Biochemist: The target is the bacterial Immunity protein 50: MLSMRSTTTAVLERKAKVRTSFTTEPYELPWAGEARFFVHALEFDGDDTSLEFITQISPDGLHWCDLDDVRHRVDSVGVTSWLVTGFGQWLRLSCRVTGPEPAATVRIYLVGKS

The starting minibinder is: GLDELILRVFRGIVADGSNEAIDALIYALRDSEELQRRAWRVIYENYHEEDNPGFEVYRRFRRRLEEFIKENQ

Predicted structure:
Amino acid sequence: MLSMRSTTTAVLERKAKVRTSFTTEPYELPWAGEARFFVHALEFDGDDTSLEFITQISPDGLHWCDLDDVRHRVDSVGVTSWLVTGFGQWLRLSCRVTGPEPAATVRIYLVGKS
Amino acid sequence: GLDELILRVFRGIVADGSNEAIDALIYALRDSEELQRRAWRVIYENYHEEDNPGFEVYRRFRRRLEEFIKENQ
């Protein structure tokens, strides 16, 4: 019997070259009971470039707070992922970019499941 | 209705493409959080997909609206 659960994959940042701290496109998932972020670090252009992600939530897509105090560090090429639960409707990432002359290229996905 | 008016205004802003046009809309919304939320939702629902021809104008609008809100909190 086929599952009745729904899944959606959104690409929040298709191929973003980042040199300073930023936030991703907000995405509304009011129907989802859980979600997963994927950060695909495609390239690091400077030595000692580090990305630190915090998951943020919002009631309206305009006013944001951190979901929790968990930070997700990405400092090498590859895919990093984490589960999120306990959010309301809106999700995004806030990313702190550090390094002497920091530069990285990322693709960011959000997968929601009911 | 109001949602149709918001979309007509934003369609003009997309055609103009300037930050000045974006900021004029934000200024018009400045005194009402309810209008800010209403306009945000209507514009998001119609423009947030990356293959929308107005996506880049929407994205600049979103960022500038967020900045306005932070500065007035």

Structural biologist: Every structure and binding outcome we discuss is a computational prediction, not a measurement.

Biochemist: In binder helix 4, E66 forms a salt bridge with the target's R92. Quick sanity check on E66R: gain, loss, or wash?

Structural biologist: A large predicted loss, and the binder can no longer be placed reliably. Reversing the charge probably turns attraction to R92 into repulsion.

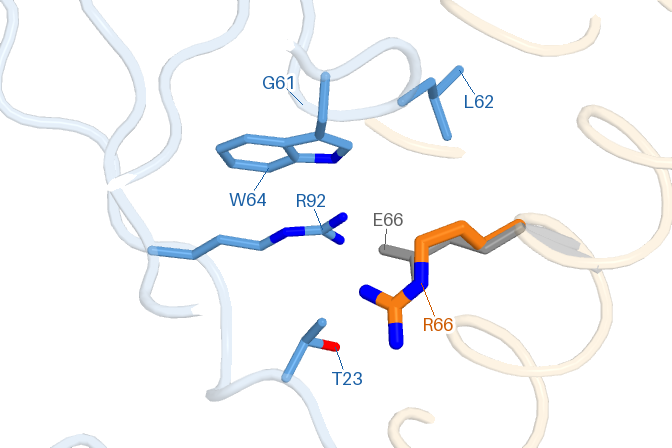
E66R overlaid on the baseline pose near target L62, W64 and R92, with the old side chain gray, the new one orange and target residues blue. These views use one predicted model apiece and draw its polar contacts as dashes; the text goes by what most predictions agree on, which may be fewer bonds.

Biochemist: Y44, in binder helix 3, lies against target E28 and W90 and hydrogen-bonds to the E28 backbone, while the binder's terminal Q73 grazes target H63. Is binding preserved in Y44F+Q73S?

Structural biologist: No, it's predicted to fall sharply, with no dependable binding arrangement. Phenylalanine lacks the hydroxyl that presumably makes the hydrogen bond, but either change could be responsible.

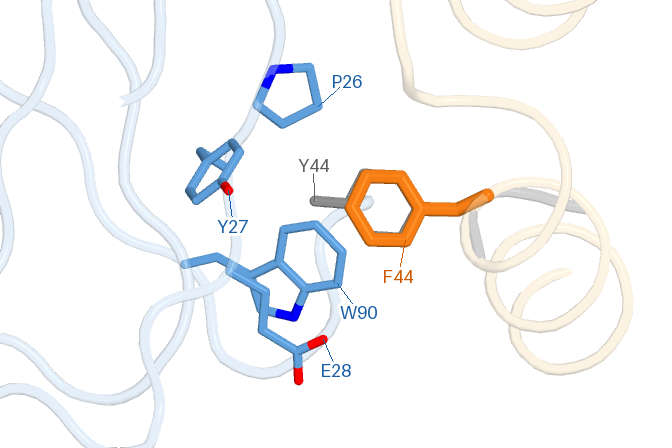
Y44F overlaid on the baseline pose, with target P26, Y27, E28 and W90.

Biochemist: Binder R62 rests against target E25 and P26, forming a salt bridge with E25. Is the interaction likely to be reinforced by R62A+Q73E, which also alters the residue beside target H63?

Structural biologist: No, likely badly undermined, and the prediction settles on no clear pose. Alanine gives up both charge and reach, though Q73E may contribute too.

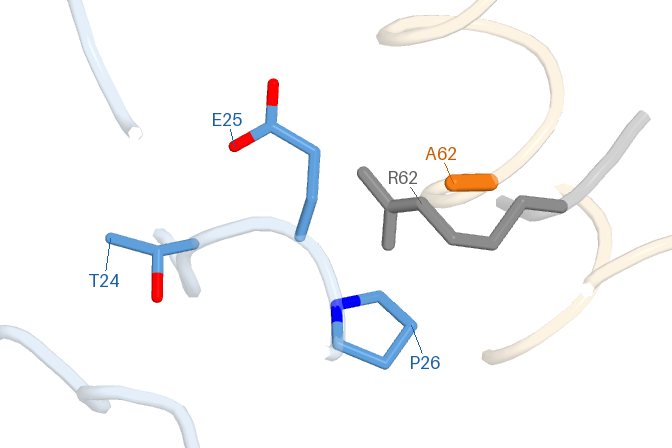
R62A beside target T24, E25 and P26.

Biochemist: R62K alone keeps a positive charge for that bridge to target E25. What verdict would you give it?

Structural biologist: Unfavourable; predicted binding goes far down, and the placement is uncertain. Charge alone seems insufficient, perhaps because lysine lacks arginine's reach and its flat, hydrogen-bonding guanidinium group.

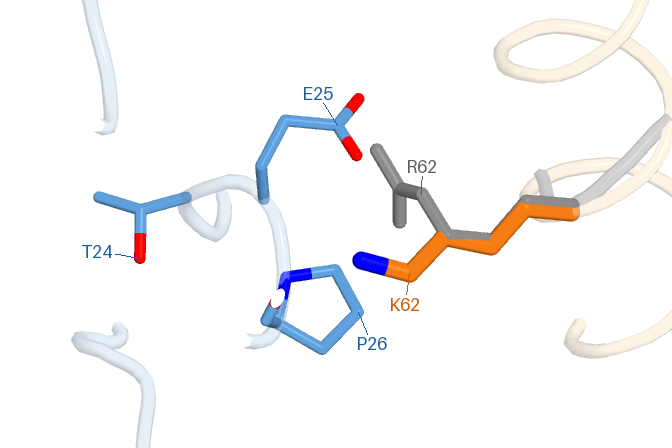
R62K overlaid on the baseline pose near target T24, E25 and P26.

Biochemist: Binder Q73 only brushes target H63. Is Q73H by itself a gain, a loss, or a wash?

Structural biologist: A predicted loss, without a trustworthy pose. So faint a contact doesn't explain it, but it cautions against treating the other changes at Q73 as harmless.

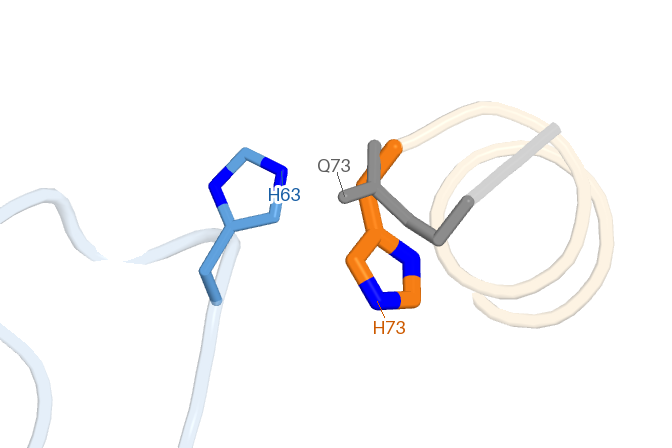
Q73H next to target H63.

Biochemist: F55, in binder helix 4, leans on target E25. Does binding survive F55Q?

Structural biologist: It's predicted to be greatly reduced, with no well-defined complex. The ring may cover the hydrocarbon part of that glutamate in a way that flexible, polar glutamine cannot.

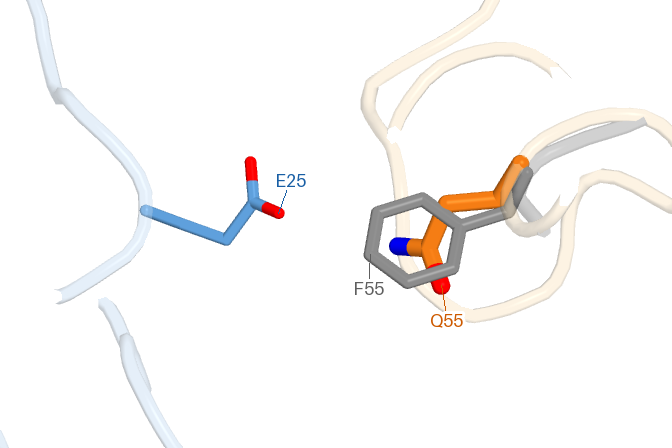
F55Q overlaid on the baseline pose beside target E25.

Biochemist: Q36, in binder helix 3, makes glancing contact with target L62. Is Q36I likely to strengthen the interaction?

Structural biologist: No, it's expected to weaken it severely, and no reliable pose emerges. A hydrophobic residue near leucine sounds reasonable, and the contacts leave this result unexplained.

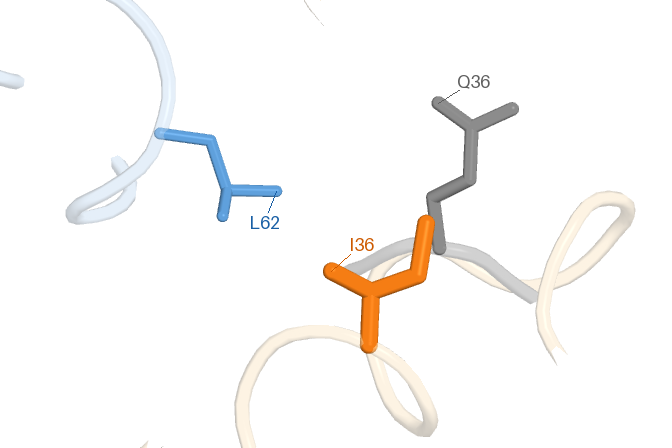
Q36I near target L62.

Biochemist: W40, also in helix 3, sits against target P26, G61, L62 and W90 and hydrogen-bonds to the backbone of target D60. Your verdict on W40F?

Structural biologist: Favourable; predicted binding goes up, and this mutant becomes the baseline. F40 keeps G61, L62 and W90 while giving up P26 and the hydrogen bond. I infer that the smaller ring fits this largely nonpolar patch more comfortably.

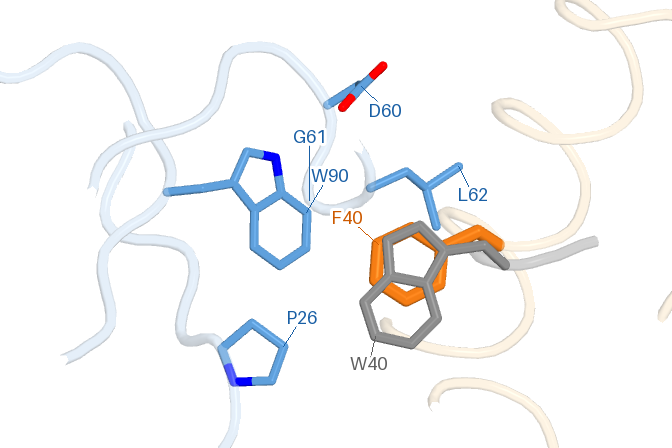
W40F among target P26, D60, G61, L62 and W90.

Biochemist: I69, in binder helix 4, contacts target L62 and H63. Quick check on I69L: gain, loss, or wash?

Structural biologist: A predicted wash, so the baseline keeps I69. Leucine reaches the same residues, but the binder shifts. Its F40 loses target G61 and W90, its R37 trades packing against target D60 for a backbone hydrogen bond, and its E33 meets target L62 while nearing the like-charged D60. These gains and losses may cancel.

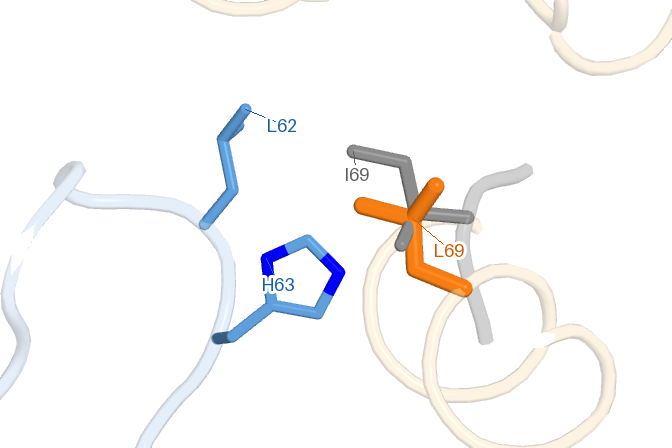
I69L with target L62 and H63.

Biochemist: E50, in a binder loop, makes a salt bridge with target R14. Is binding preserved in the E50Q mutant?

Structural biologist: Preserved and improved, by prediction, so E50Q joins W40F in the baseline. Q50 hydrogen-bonds to the backbone of target strand residues V11 and L12. An amide can donate as well as accept hydrogen bonds, which probably suits exposed backbone better than a carboxylate does. A close approach between binder E45 and target E28, both negative, also disappears.

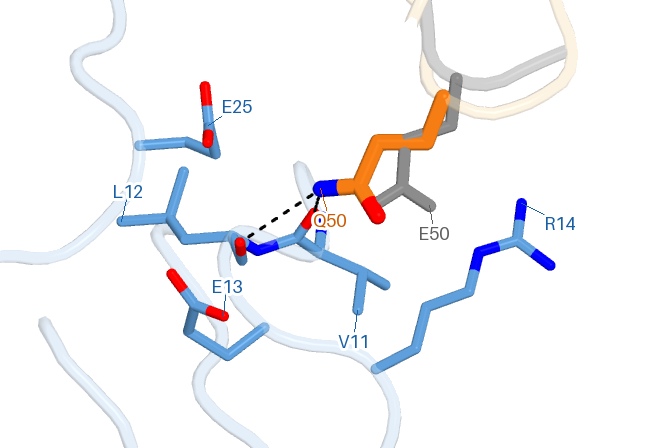
E50Q alongside target V11, L12, E13 and R14.

Biochemist: Back to binder Y44, which contacts target W90 and E28 and bonds to the latter's backbone. Would Y44D reinforce the interaction?

Structural biologist: No, the prediction has it heavily undermined. D44 still touches W90 but loses both interactions with E28, while binder R63 gains a hydrogen bond to the backbone of target T23. Aspartate is probably too short, and its charge unwelcome near E28.

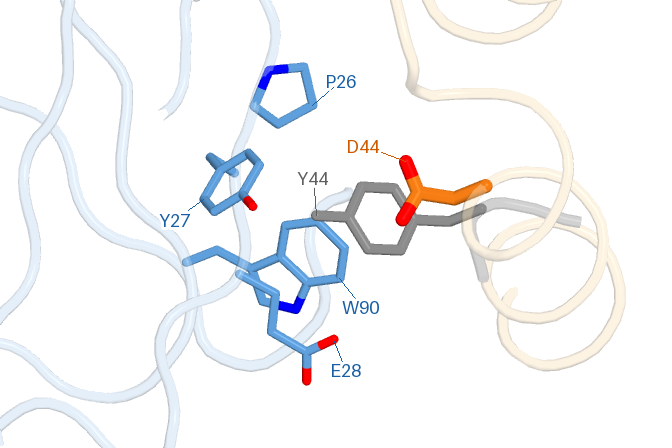
Y44D with target P26, Y27, E28 and W90.

Biochemist: Binder F40 nestles against target G61, L62 and W90. How would you judge F40I?

Structural biologist: Unfavourable; modelled binding goes down. The pose shifts and I40 contacts target P26 instead. Binder E33 and Q36 reach target L62, with E33 near the like-charged D60, but binder R37 leaves D60, and target E28 loses its salt bridge to R41 and hydrogen bond to Y44. Smaller isn't always better: the patch seems to suit a flat ring of moderate size.

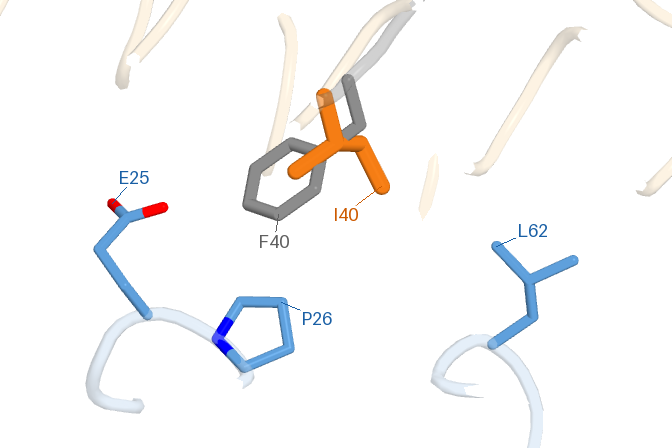
F40I near target E25, P26 and L62, with the old binder overlaid on the new pose.

Biochemist: In the baseline, Q50 bonds to the backbone of target V11 and L12, and R63, in helix 4, forms a salt bridge with target E25. Q50F+R63H: gain, loss, or wash?

Structural biologist: A large computed loss. Neither new residue keeps a consistent hold on the target. Phenylalanine's side chain cannot make those hydrogen bonds and histidine is mostly uncharged, so both changes may cost something.

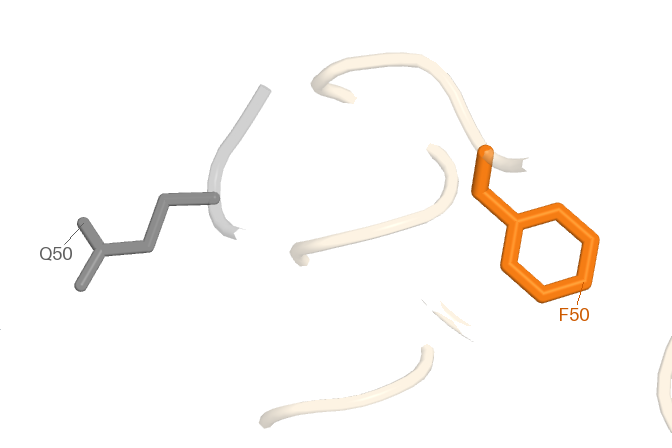
Q50F with the old binder overlaid on the new pose and no target residue near enough to draw.

Biochemist: Binder R62 still pairs with target E25 and touches P26. Is binding preserved when R62K is made on the W40F+E50Q baseline?

Structural biologist: No, it's again predicted to drop steeply. The binder adopts a different pose, where K62 hydrogen-bonds to target T23 and sits near the positive target R92. Similar results in both backgrounds suggest a specific need for arginine.

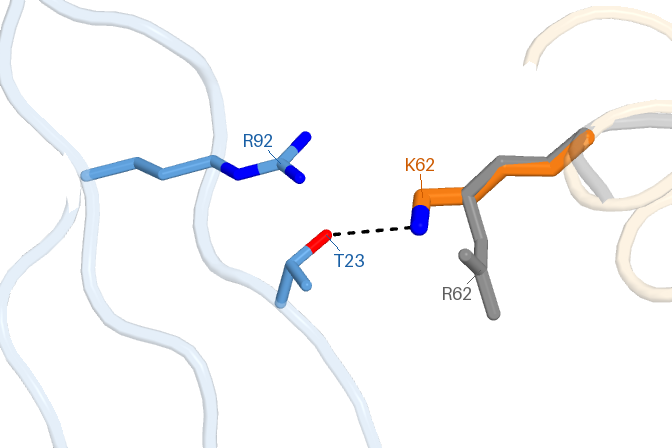
R62K near target T23 and R92, with the old binder overlaid on the new pose.

Biochemist: R63N+Q73Y replaces the binder's neighbouring bridge to target E25 and its light contact with target H63. Is the interaction likely to be reinforced?

Structural biologist: No, it's predicted to be much weaker, with no convincing placement. Losing a positive charge near E25 could matter, as could a bulky ring at the terminus; this pair can't separate them.

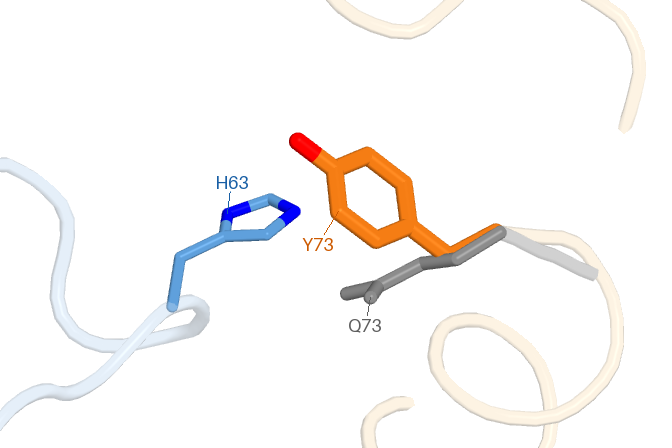
Q73Y overlaid on the baseline pose beside target H63.

Biochemist: Binder R37, in helix 3, lies against target D60, and binder E66 pairs with target R92. What's the verdict on R37N+E66M?

Structural biologist: Unfavourable; expected binding goes far down. N37 only skims target D60 and L62, and M66 has marginal contact with target G61, L62, W64 and R92. The missing salt bridge is a plausible cause, consistent with E66R, but R37N may share the blame.

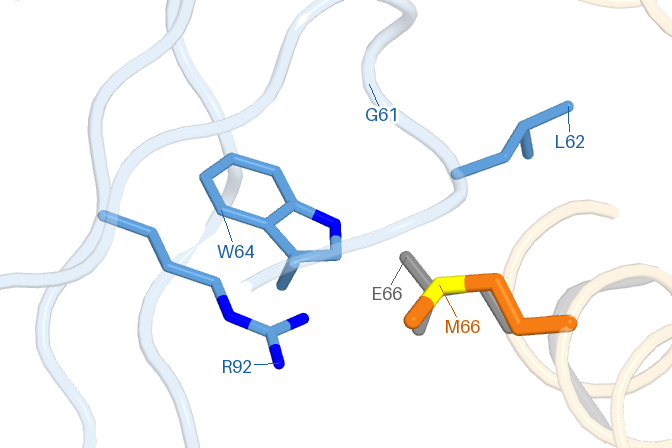
E66M among target G61, L62, W64 and R92.

Biochemist: And E66P alone, replacing that same partner of target R92: gain, loss, or wash?

Structural biologist: A large predicted loss, leaving the pose unresolved. Proline removes the charge and probably distorts helix 4, which carries several other interface residues.

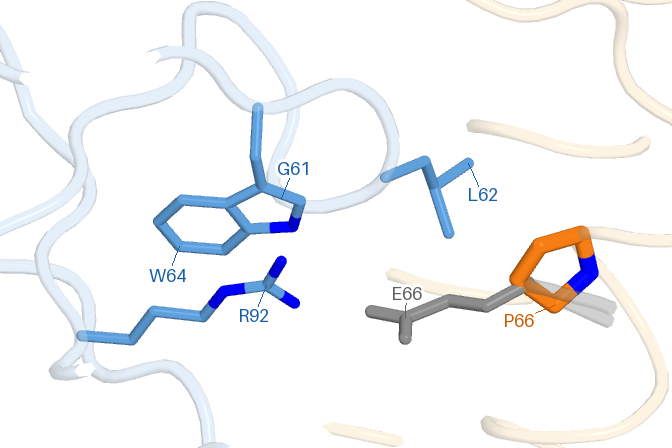
E66P with target G61, L62, W64 and R92.

Biochemist: Binder R37 contacts target D60, whereas V57, in helix 4, has no lasting contact with the target. Is binding preserved in R37I+V57L?

Structural biologist: Preserved and improved in the prediction, so both changes enter the baseline. I37 still rests against D60, and binder H48 now meets target Y27, although binder E45 again approaches the like-charged target E28. Evidently position 37 can do without a positive charge. Isoleucine might fit better, or leucine might stabilize helix 4, but neither change is tested alone.

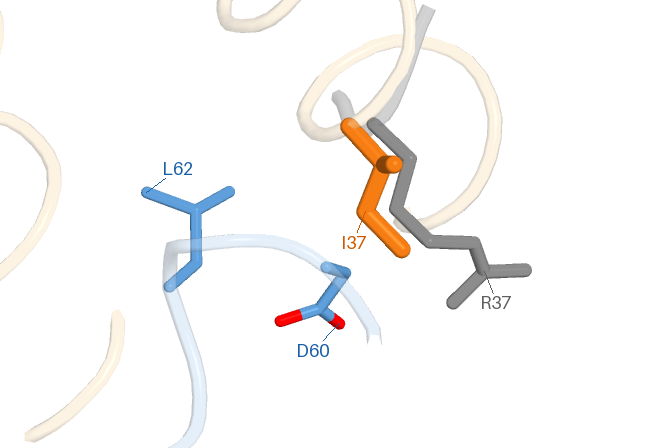
R37I beside target D60 and L62.

Biochemist: Which design comes out best overall?

Structural biologist: R37I+W40F+E50Q+V57L, which is predicted to bind far better than the start and has a confidently modelled interface. Its sequence is: GLDELILRVFRGIVADGSNEAIDALIYALRDSEELQIRAFRVIYENYHEQDNPGFELYRRFRRRLEEFIKENQ

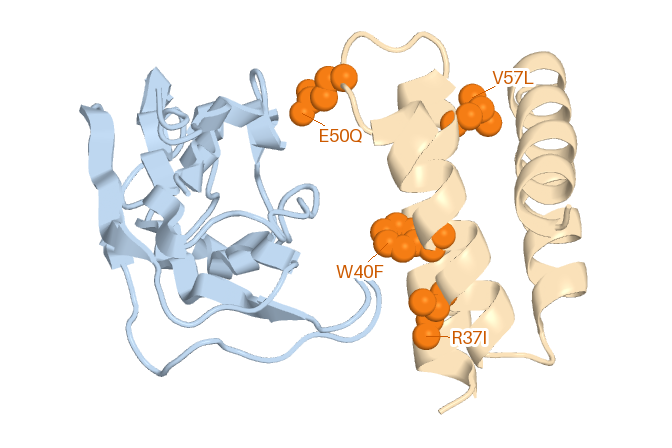
The whole final complex, with the target pale blue, the binder pale orange and side chains that differ from the start as orange spheres.

Biochemist: So what does this target want from a binder?

Structural biologist: The predictions favour nonpolar contact around the target's G61, L62 and W90, supported by well-placed polar groups. On binder helix 3, that means phenylalanine at 40, ahead of tryptophan or isoleucine, and tyrosine at 44 to reach target W90 and the E28 backbone. Isoleucine at 37 suits target D60, at least alongside leucine at 57. In the binder's loop, glutamine at 50 offers a neutral amide to the backbone of target V11 and L12.

On helix 4, they favour F55, R59 and R62 gathered around target E25, and glutamate at 66 opposite target R92. Binder L65 and I69 cover target L62, with leucine doing about as well at 69.

They argue against lysine at 62, glutamine at 55, aspartate at 44, and arginine or proline at 66. Replacing binder R63 looks risky, though that evidence comes only from paired changes. Even the binder's peripheral Q36 and Q73 deserve care, since predicted binding can suffer where the original contact is slight.